# Designing a Minibinder Against Ferrimonas PagP

The target was the antimicrobial peptide resistance and lipid A acylation protein PagP from Ferrimonas, with this sequence: MGRAQVGALCVLMVAGTAHANDEWHHQIRFGGWSQHLEDEPFEDSPSYNETHQSIGYYYRINQCHGSERWYCQVGGSYLKDSFDNDMYAVSWSWNYPFNDYVAAGIVLGVANRTIAEYQDEIFQGTDRKWLPVFAPKLEFSYRRFSVGLAIFPQVDYLEENGSREYKIGKPTLFWDLAIAF

The starting design was a helical minibinder of 64 residues: SDDDFVPFLALLLAMRAFIMGKAGKMSKEDARRNLEIAEEIVEKYGPDDQNLKNFIRSLKSEFN

Here is the predicted structure of the unmutated complex.
Amino acid sequence: MGRAQVGALCVLMVAGTAHANDEWHHQIRFGGWSQHLEDEPFEDSPSYNETHQSIGYYYRINQCHGSERWYCQVGGSYLKDSFDNDMYAVSWSWNYPFNDYVAAGIVLGVANRTIAEYQDEIFQGTDRKWLPVFAPKLEFSYRRFSVGLAIFPQVDYLEENGSREYKIGKPTLFWDLAIAF
Amino acid sequence: SDDDFVPFLALLLAMRAFIMGKAGKMSKEDARRNLEIAEEIVEKYGPDDQNLKNFIRSLKSEFN
């Protein structure tokens, strides 16, 4: 990474006044488009759904934990998961706005969603589980409008010789839109 | 509302061009050209928002 790339990261992340978004505590997020960075693990795996039809509501808590700059969000969402089944999630995020346009954060929560099950590399079907949600994220905003990018781990359930385990693959990128009010 | 949506799109164009240009996925000339387009969109069709214009110009300066 050369000097120009270091300079670019610095320019993008230069701290500034982050005050325009302080006025809008409510947020609707919608859309939901993903890109799985790892192909389906086995020959007979079902294809991933990458159009999630998401809708969610979040509430913004400014000066989170007494910090002048950090803000938190708490809320819930409904979407179609990667196997086109219903998914329900509730989450909390911690977010740092570098300026009025760019923020980075971490999402923690729980979701009820579908996981694929494999036995000896052969797809057996799907099952629904309550799973933790963890995703680092980026947010690009102008006033009321935002685009979010979240990075979710890919999790599969494997059974081999009577042993059961969860396997974490390459992450899934998740994009959505937001309107604050 | 409507006044803010056009600058939002310009910001997205600018951010995409900046990131792709710095990652080597877009030539520096193409990145600069897209950043100039974003700047023109804000000038012609958006509200008079000097902070946004300055932010886009700072991104563009990385490809001079």

The site had two main parts. On and beside the target's β-strands lay the aromatic residues Tyr101, Phe140, Tyr142 and Phe145, together with Ser146, Val147 and the positively charged Arg143. A helical segment of the target added the nonpolar Ala8, Val11 and Leu12. The binder met both parts with its first and third helices, and reached Tyr142 from a loop as well.

All structures and outcomes described here are predictions from a structural model, plausible but untested by experiment. Each design was made from, and compared with, the best sequence so far, called the parent sequence. Mutations always refer to the binder.

## The contact with Tyr101

The first design changed glutamate 39 to leucine and phenylalanine 55 to histidine. The modelled interface improved, and both mutations entered the parent sequence. Position 39, in the second helix, had no lasting contact with the target as either residue. In the third helix, His55 lay against the target's Tyr101 just as Phe55 had, offering a smaller, more polar ring. The contacts did not explain the gain, and this design alone could not assign it to either mutation.

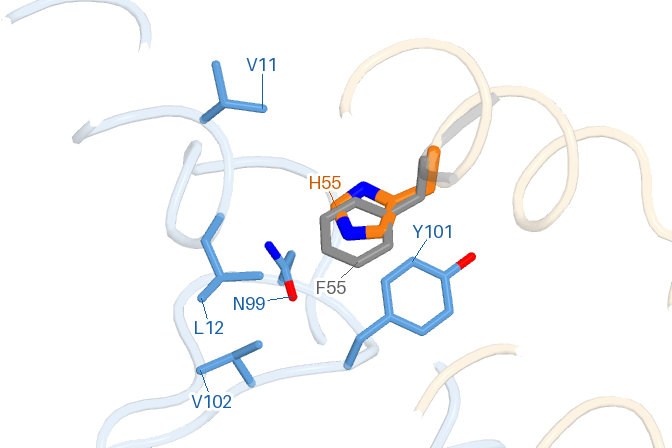
Phenylalanine 55 to histidine near the target's Tyr101, Val11 and Leu12, with the old side chain in gray, the new one in orange and target residues in blue. Dashes in these pictures mark polar contacts in a single prediction; the description keeps to bonds found in a majority of the models.

## Along the first helix

Changing phenylalanine 18 to leucine was predicted to boost binding, and the mutation was carried forward. The binder's Phe18 had touched Ala8, Val11 and Leu12 on the target's helix, and Leu18 kept the contacts with Val11 and Leu12. Since it gained no new partner, the benefit may have been one of shape: a compact, branched side chain could fit this aliphatic surface more easily than a broad ring.

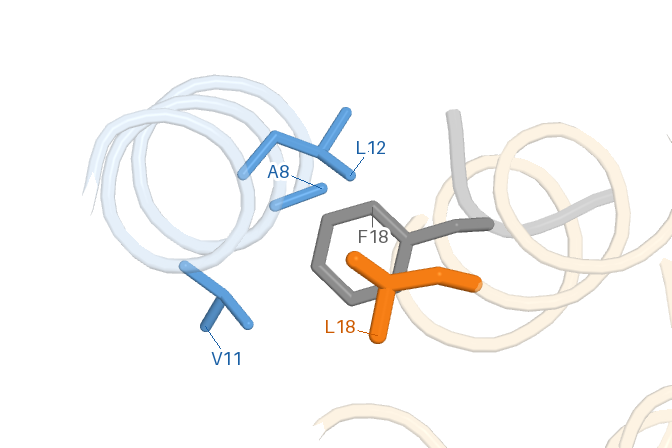
Phenylalanine 18 to leucine, with the target's Ala8, Val11 and Leu12.

The next design changed proline 7 to leucine. Its predicted effect was positive, so Leu7 joined the parent sequence. Both residues rested against the target's Tyr142. Leucine may have covered that ring better, and it may also have steadied the early part of the helix, because it has the backbone NH group that proline lacks.

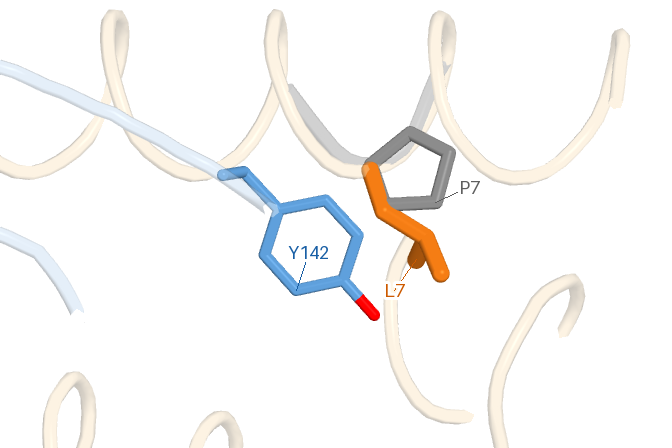
Proline 7 to leucine beside the target's Tyr142.

Serine 1 to methionine was then combined with isoleucine 19 to leucine. The modelled interface deteriorated sharply, and the pair was discarded. In the parent sequence, the binder's Ser1 had only grazed the target's Phe145, while Ile19 lay against the target's Leu12. The variant could not be placed reliably on the target. Isoleucine and leucine branch at different carbons, so the swap may have disturbed the fit, but the methionine could equally have been responsible.

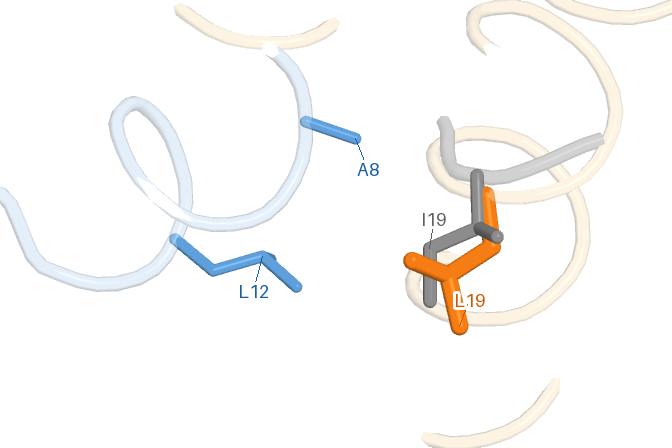
Isoleucine 19 to leucine near the target's Ala8 and Leu12, with the variant superimposed on the parent pose.

A change of aspartate 4 to isoleucine was predicted to be highly damaging and was not kept. The binder's Asp4 had lain against the target's Tyr142 and Arg143 and formed a salt bridge with the arginine. With isoleucine, the model found no dependable binding arrangement. A hydrocarbon side chain cannot pair with a positive charge, so losing the salt bridge was probably part of the cost.

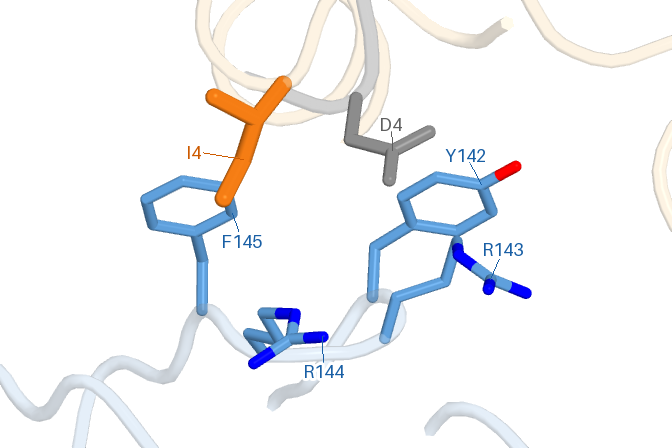
Aspartate 4 to isoleucine, overlaid on the parent pose near the target's Tyr142, Arg143 and Phe145.

## The ring at position 55

Returning histidine 55 to phenylalanine was predicted to be tolerated, with essentially no change, and the parent sequence retained histidine. Phe55 kept the contact with the target's Tyr101 and also reached its Leu12, but the added contact brought no evident advantage. Either ring therefore seemed adequate. This suggested that Leu39 had contributed to the first design's gain, although the binder had changed elsewhere in the meantime.

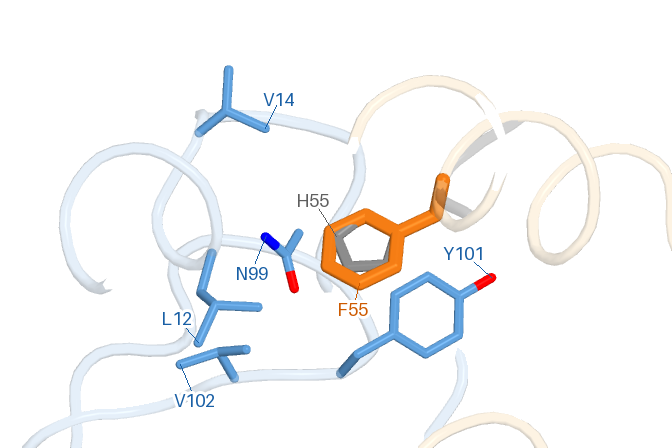
Histidine 55 to phenylalanine, with the target's Leu12, Tyr101 and Val102.

## The surface around Tyr142 and Phe145

Phenylalanine 8 to leucine was predicted to diminish binding greatly, and the parent sequence stood. The binder's Phe8 had spread across the target's Ser141, Tyr142, Phe145, Ser146 and Val147, whereas the leucine variant had no well-defined position on the target. The same substitution had helped at position 18, but the surroundings differed. Here a wide, flat ring was probably needed to span the strands and meet their aromatic side chains.

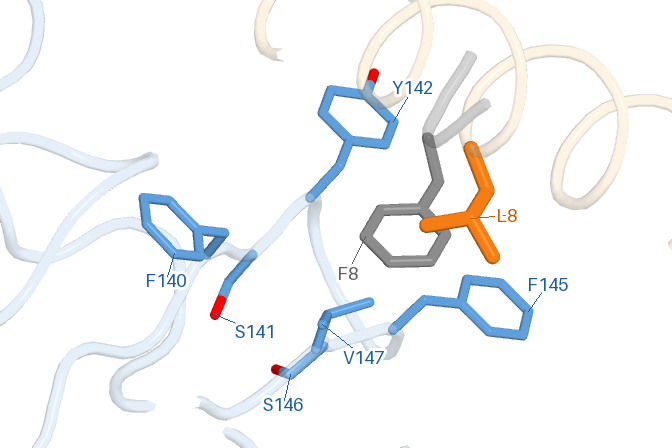
Phenylalanine 8 to leucine, superimposed on the parent pose among the target's Phe140, Tyr142, Phe145 and Val147.

Another design paired aspartate 4 to tryptophan with phenylalanine 5 to alanine. The predicted effect was strongly negative, and neither mutation was adopted. Trp4 gave up the salt bridge and the contacts with the target's Tyr142 and Arg143. It lay instead against Phe145, the former partner of the binder's Phe5, while Ala5 made no lasting contact.

The whole binder also shifted. Its Leu7 now touched the target's Phe145, and its Phe8 left Ser141, Tyr142 and Val147 while picking up Phe30 and Leu177. These new hydrophobic contacts apparently could not replace the original ones, though the share of each mutation in the loss remained unknown.

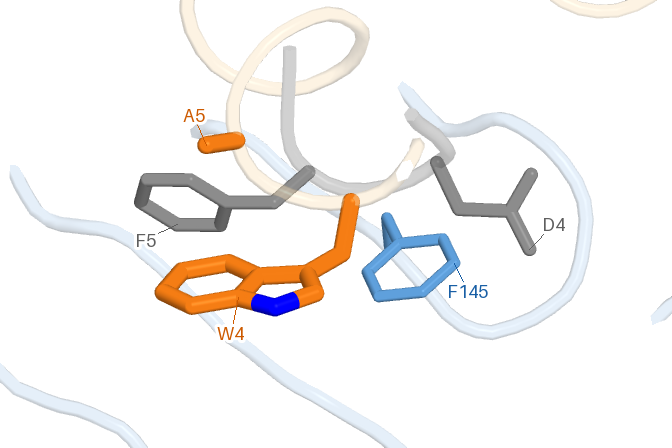
Aspartate 4 to tryptophan and phenylalanine 5 to alanine near the target's Phe145, with the parent binder overlaid on the new pose.

When aspartate 49 was changed to isoleucine, the modelled interface deteriorated severely, so aspartate stayed. From its loop, the binder's Asp49 had made a hydrogen bond to the target's Tyr142. The variant's placement was uncertain. An isoleucine side chain cannot form that bond, and its bulk near the backbone may also have suited the loop poorly.

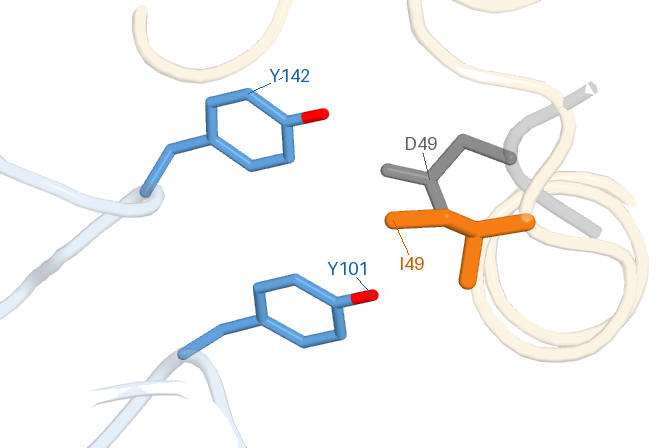
Aspartate 49 to isoleucine, laid over the parent pose with the target's Tyr101 and Tyr142.

## The contact with the target's Leu12

Leucine 59 to alanine had a large negative predicted effect and was set aside. The binder's Leu59, in the third helix, had rested against the target's Leu12. After the mutation, the model could not settle on a convincing complex. Alanine favors helices, but its methyl group probably left a gap where leucine had supplied a nonpolar surface.

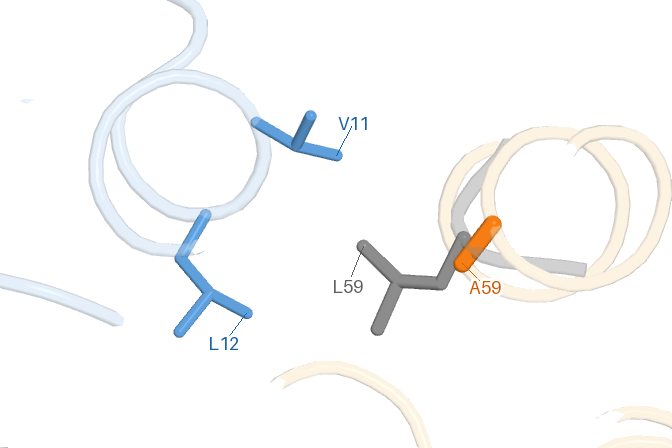
Leucine 59 to alanine, superimposed on the parent pose near the target's Val11 and Leu12.

## Around the target's tyrosines and neighboring strands

Leucine 7 to tyrosine was introduced together with leucine 11 to phenylalanine. The combination was predicted to be very damaging and went no further. The binder's Leu7 had contacted the target's Tyr142, and its Leu11 the target's Tyr101. Although aromatic rings often associate well, this variant yielded no reliable pose. One or both of the larger side chains may have crowded the tyrosines.

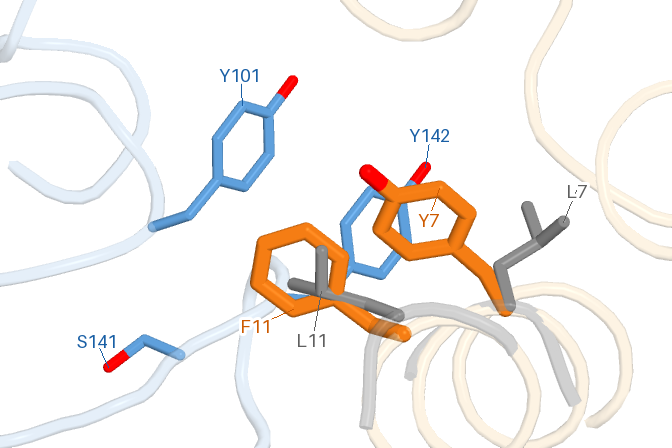
Leucine 7 to tyrosine and leucine 11 to phenylalanine, overlaid on the parent pose with the target's Tyr101, Ser141 and Tyr142.

With phenylalanine 8 changed to valine, predicted binding fell steeply, and phenylalanine was retained. No trustworthy arrangement replaced the broad contact between the binder's Phe8 and the target's strands. Valine is shorter than leucine and less favorable in a helix. As with leucine, hydrophobicity alone appeared insufficient here.

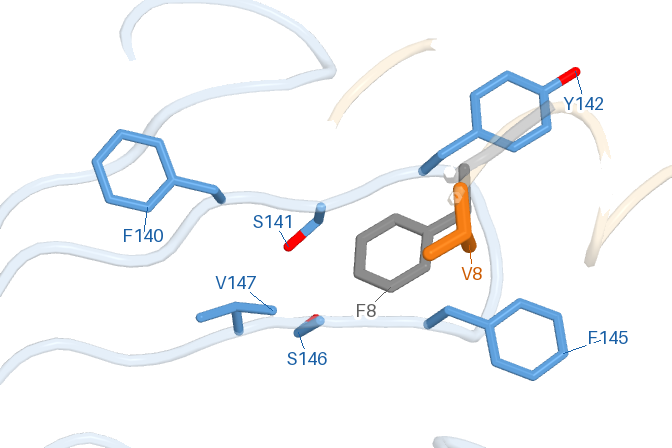
Phenylalanine 8 to valine, laid over the parent pose near the target's Ser141, Tyr142, Phe145 and Val147.

The next design changed aspartate 4 to glutamate. The modelled interface deteriorated markedly, leaving the parent sequence unchanged. Glu4 still touched the target's Tyr142 and still formed the salt bridge with Arg143, losing only the close packing against that arginine. This modest difference did not fully explain so large an effect. Taken with the isoleucine and tryptophan designs, it suggested that aspartate's short length mattered as well as its charge.

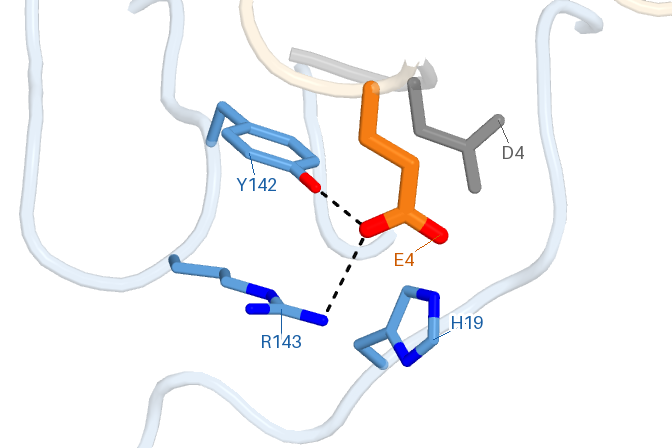
Aspartate 4 to glutamate with the target's His19, Tyr142 and Arg143, showing the parent binder superimposed on the new pose.

Replacing leucine 52 with phenylalanine was predicted to diminish binding substantially, and the mutation was dropped. The binder's Leu52 had touched both Tyr101 and Tyr142 of the target and made a backbone hydrogen bond with Tyr101. The variant could not be docked with any certainty. A backbone bond requires a close approach, which the bulkier ring may have prevented.

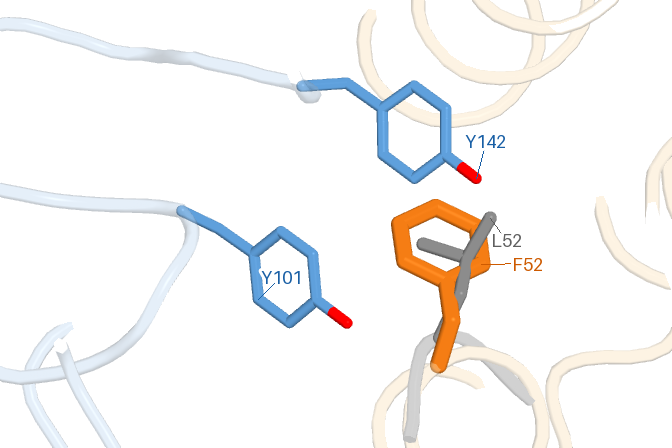
Leucine 52 to phenylalanine, overlaid on the parent pose beside the target's Tyr101 and Tyr142.

For leucine 7 to phenylalanine, the predicted effect was strongly negative, so leucine remained. The binder's Leu7 had lain against the target's Tyr142, but the variant had no clear binding mode. An aromatic ring at this position was thus enough to spoil the modelled complex without any change at position 11. The results with proline, leucine, tyrosine and phenylalanine together suggested room for a medium aliphatic side chain but little more.

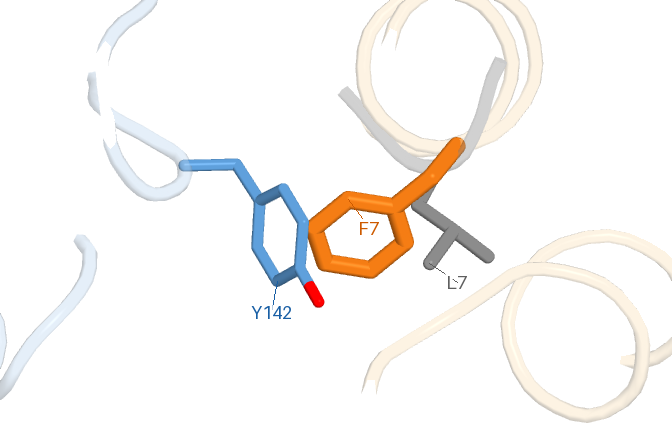
Leucine 7 to phenylalanine, superimposed on the parent pose next to the target's Tyr142.

Phenylalanine 5 to serine was combined with phenylalanine 8 to methionine. This design was predicted to be severely damaging and was not carried forward. It removed both the ring that met the target's Phe145 and the ring that spanned the strands, and the model no longer located the binder reliably. Flexible methionine may have been a poor substitute for Phe8, in keeping with the leucine and valine results, but its effect could not be separated from that of the small, polar serine.

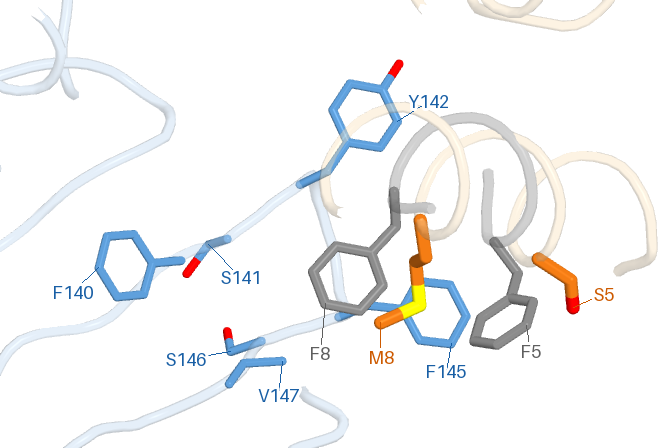
Phenylalanine 5 to serine and phenylalanine 8 to methionine, laid over the parent pose with the target's Phe140, Tyr142, Phe145 and Val147.

## The resulting binder

The best design overall was the one produced by the change of proline 7 to leucine: SDDDFVLFLALLLAMRALIMGKAGKMSKEDARRNLEIALEIVEKYGPDDQNLKNHIRSLKSEFN

It differed from the start in having Leu7, Leu18, Leu39 and His55. Its modelled interface was greatly improved, and the model placed it on the target with confidence.

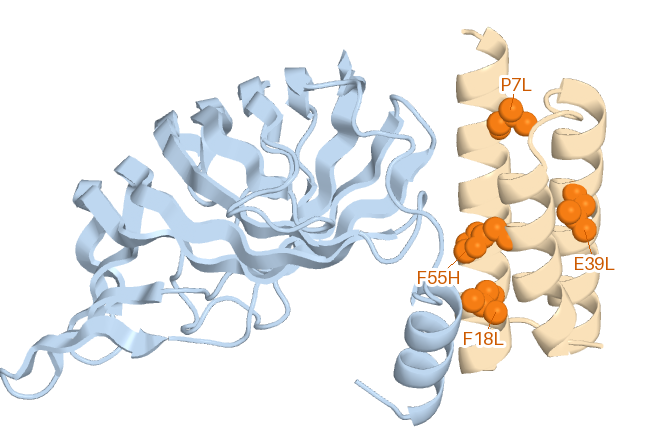
The final complex, with the target in pale blue, the binder in pale orange and the side chains that differ from the start as orange spheres.

## What the target asks of a binder

On the target's strands, the predictions favored phenylalanine at binder position 8, with no smaller aliphatic substitute. The neighboring Phe5 covered the target's Phe145, though it was never changed alone. Two binder aspartates supplied polar anchors: Asp4 paired with the target's Arg143, and Asp49 hydrogen-bonded to its Tyr142.

Against the target's tyrosines, the predictions favored leucine at binder positions 7 and 52, while position 55 accepted histidine or phenylalanine. The binder's Leu11 also met Tyr101, but was not tested separately. Against the target's helix, leucine was preferred to phenylalanine at position 18 and to alanine at position 59. The binder's Ile19 lay there too, and the evidence for keeping it came only from a double mutation.

The predictions argued against aromatic rings at positions 7 and 52, against trimming positions 8 and 59, and against replacing either aspartate with a hydrophobic residue. At position 4, even glutamate was disfavored. Throughout, the model favored side chains matched in size and shape to their own patch of the target over a general increase in hydrophobic bulk.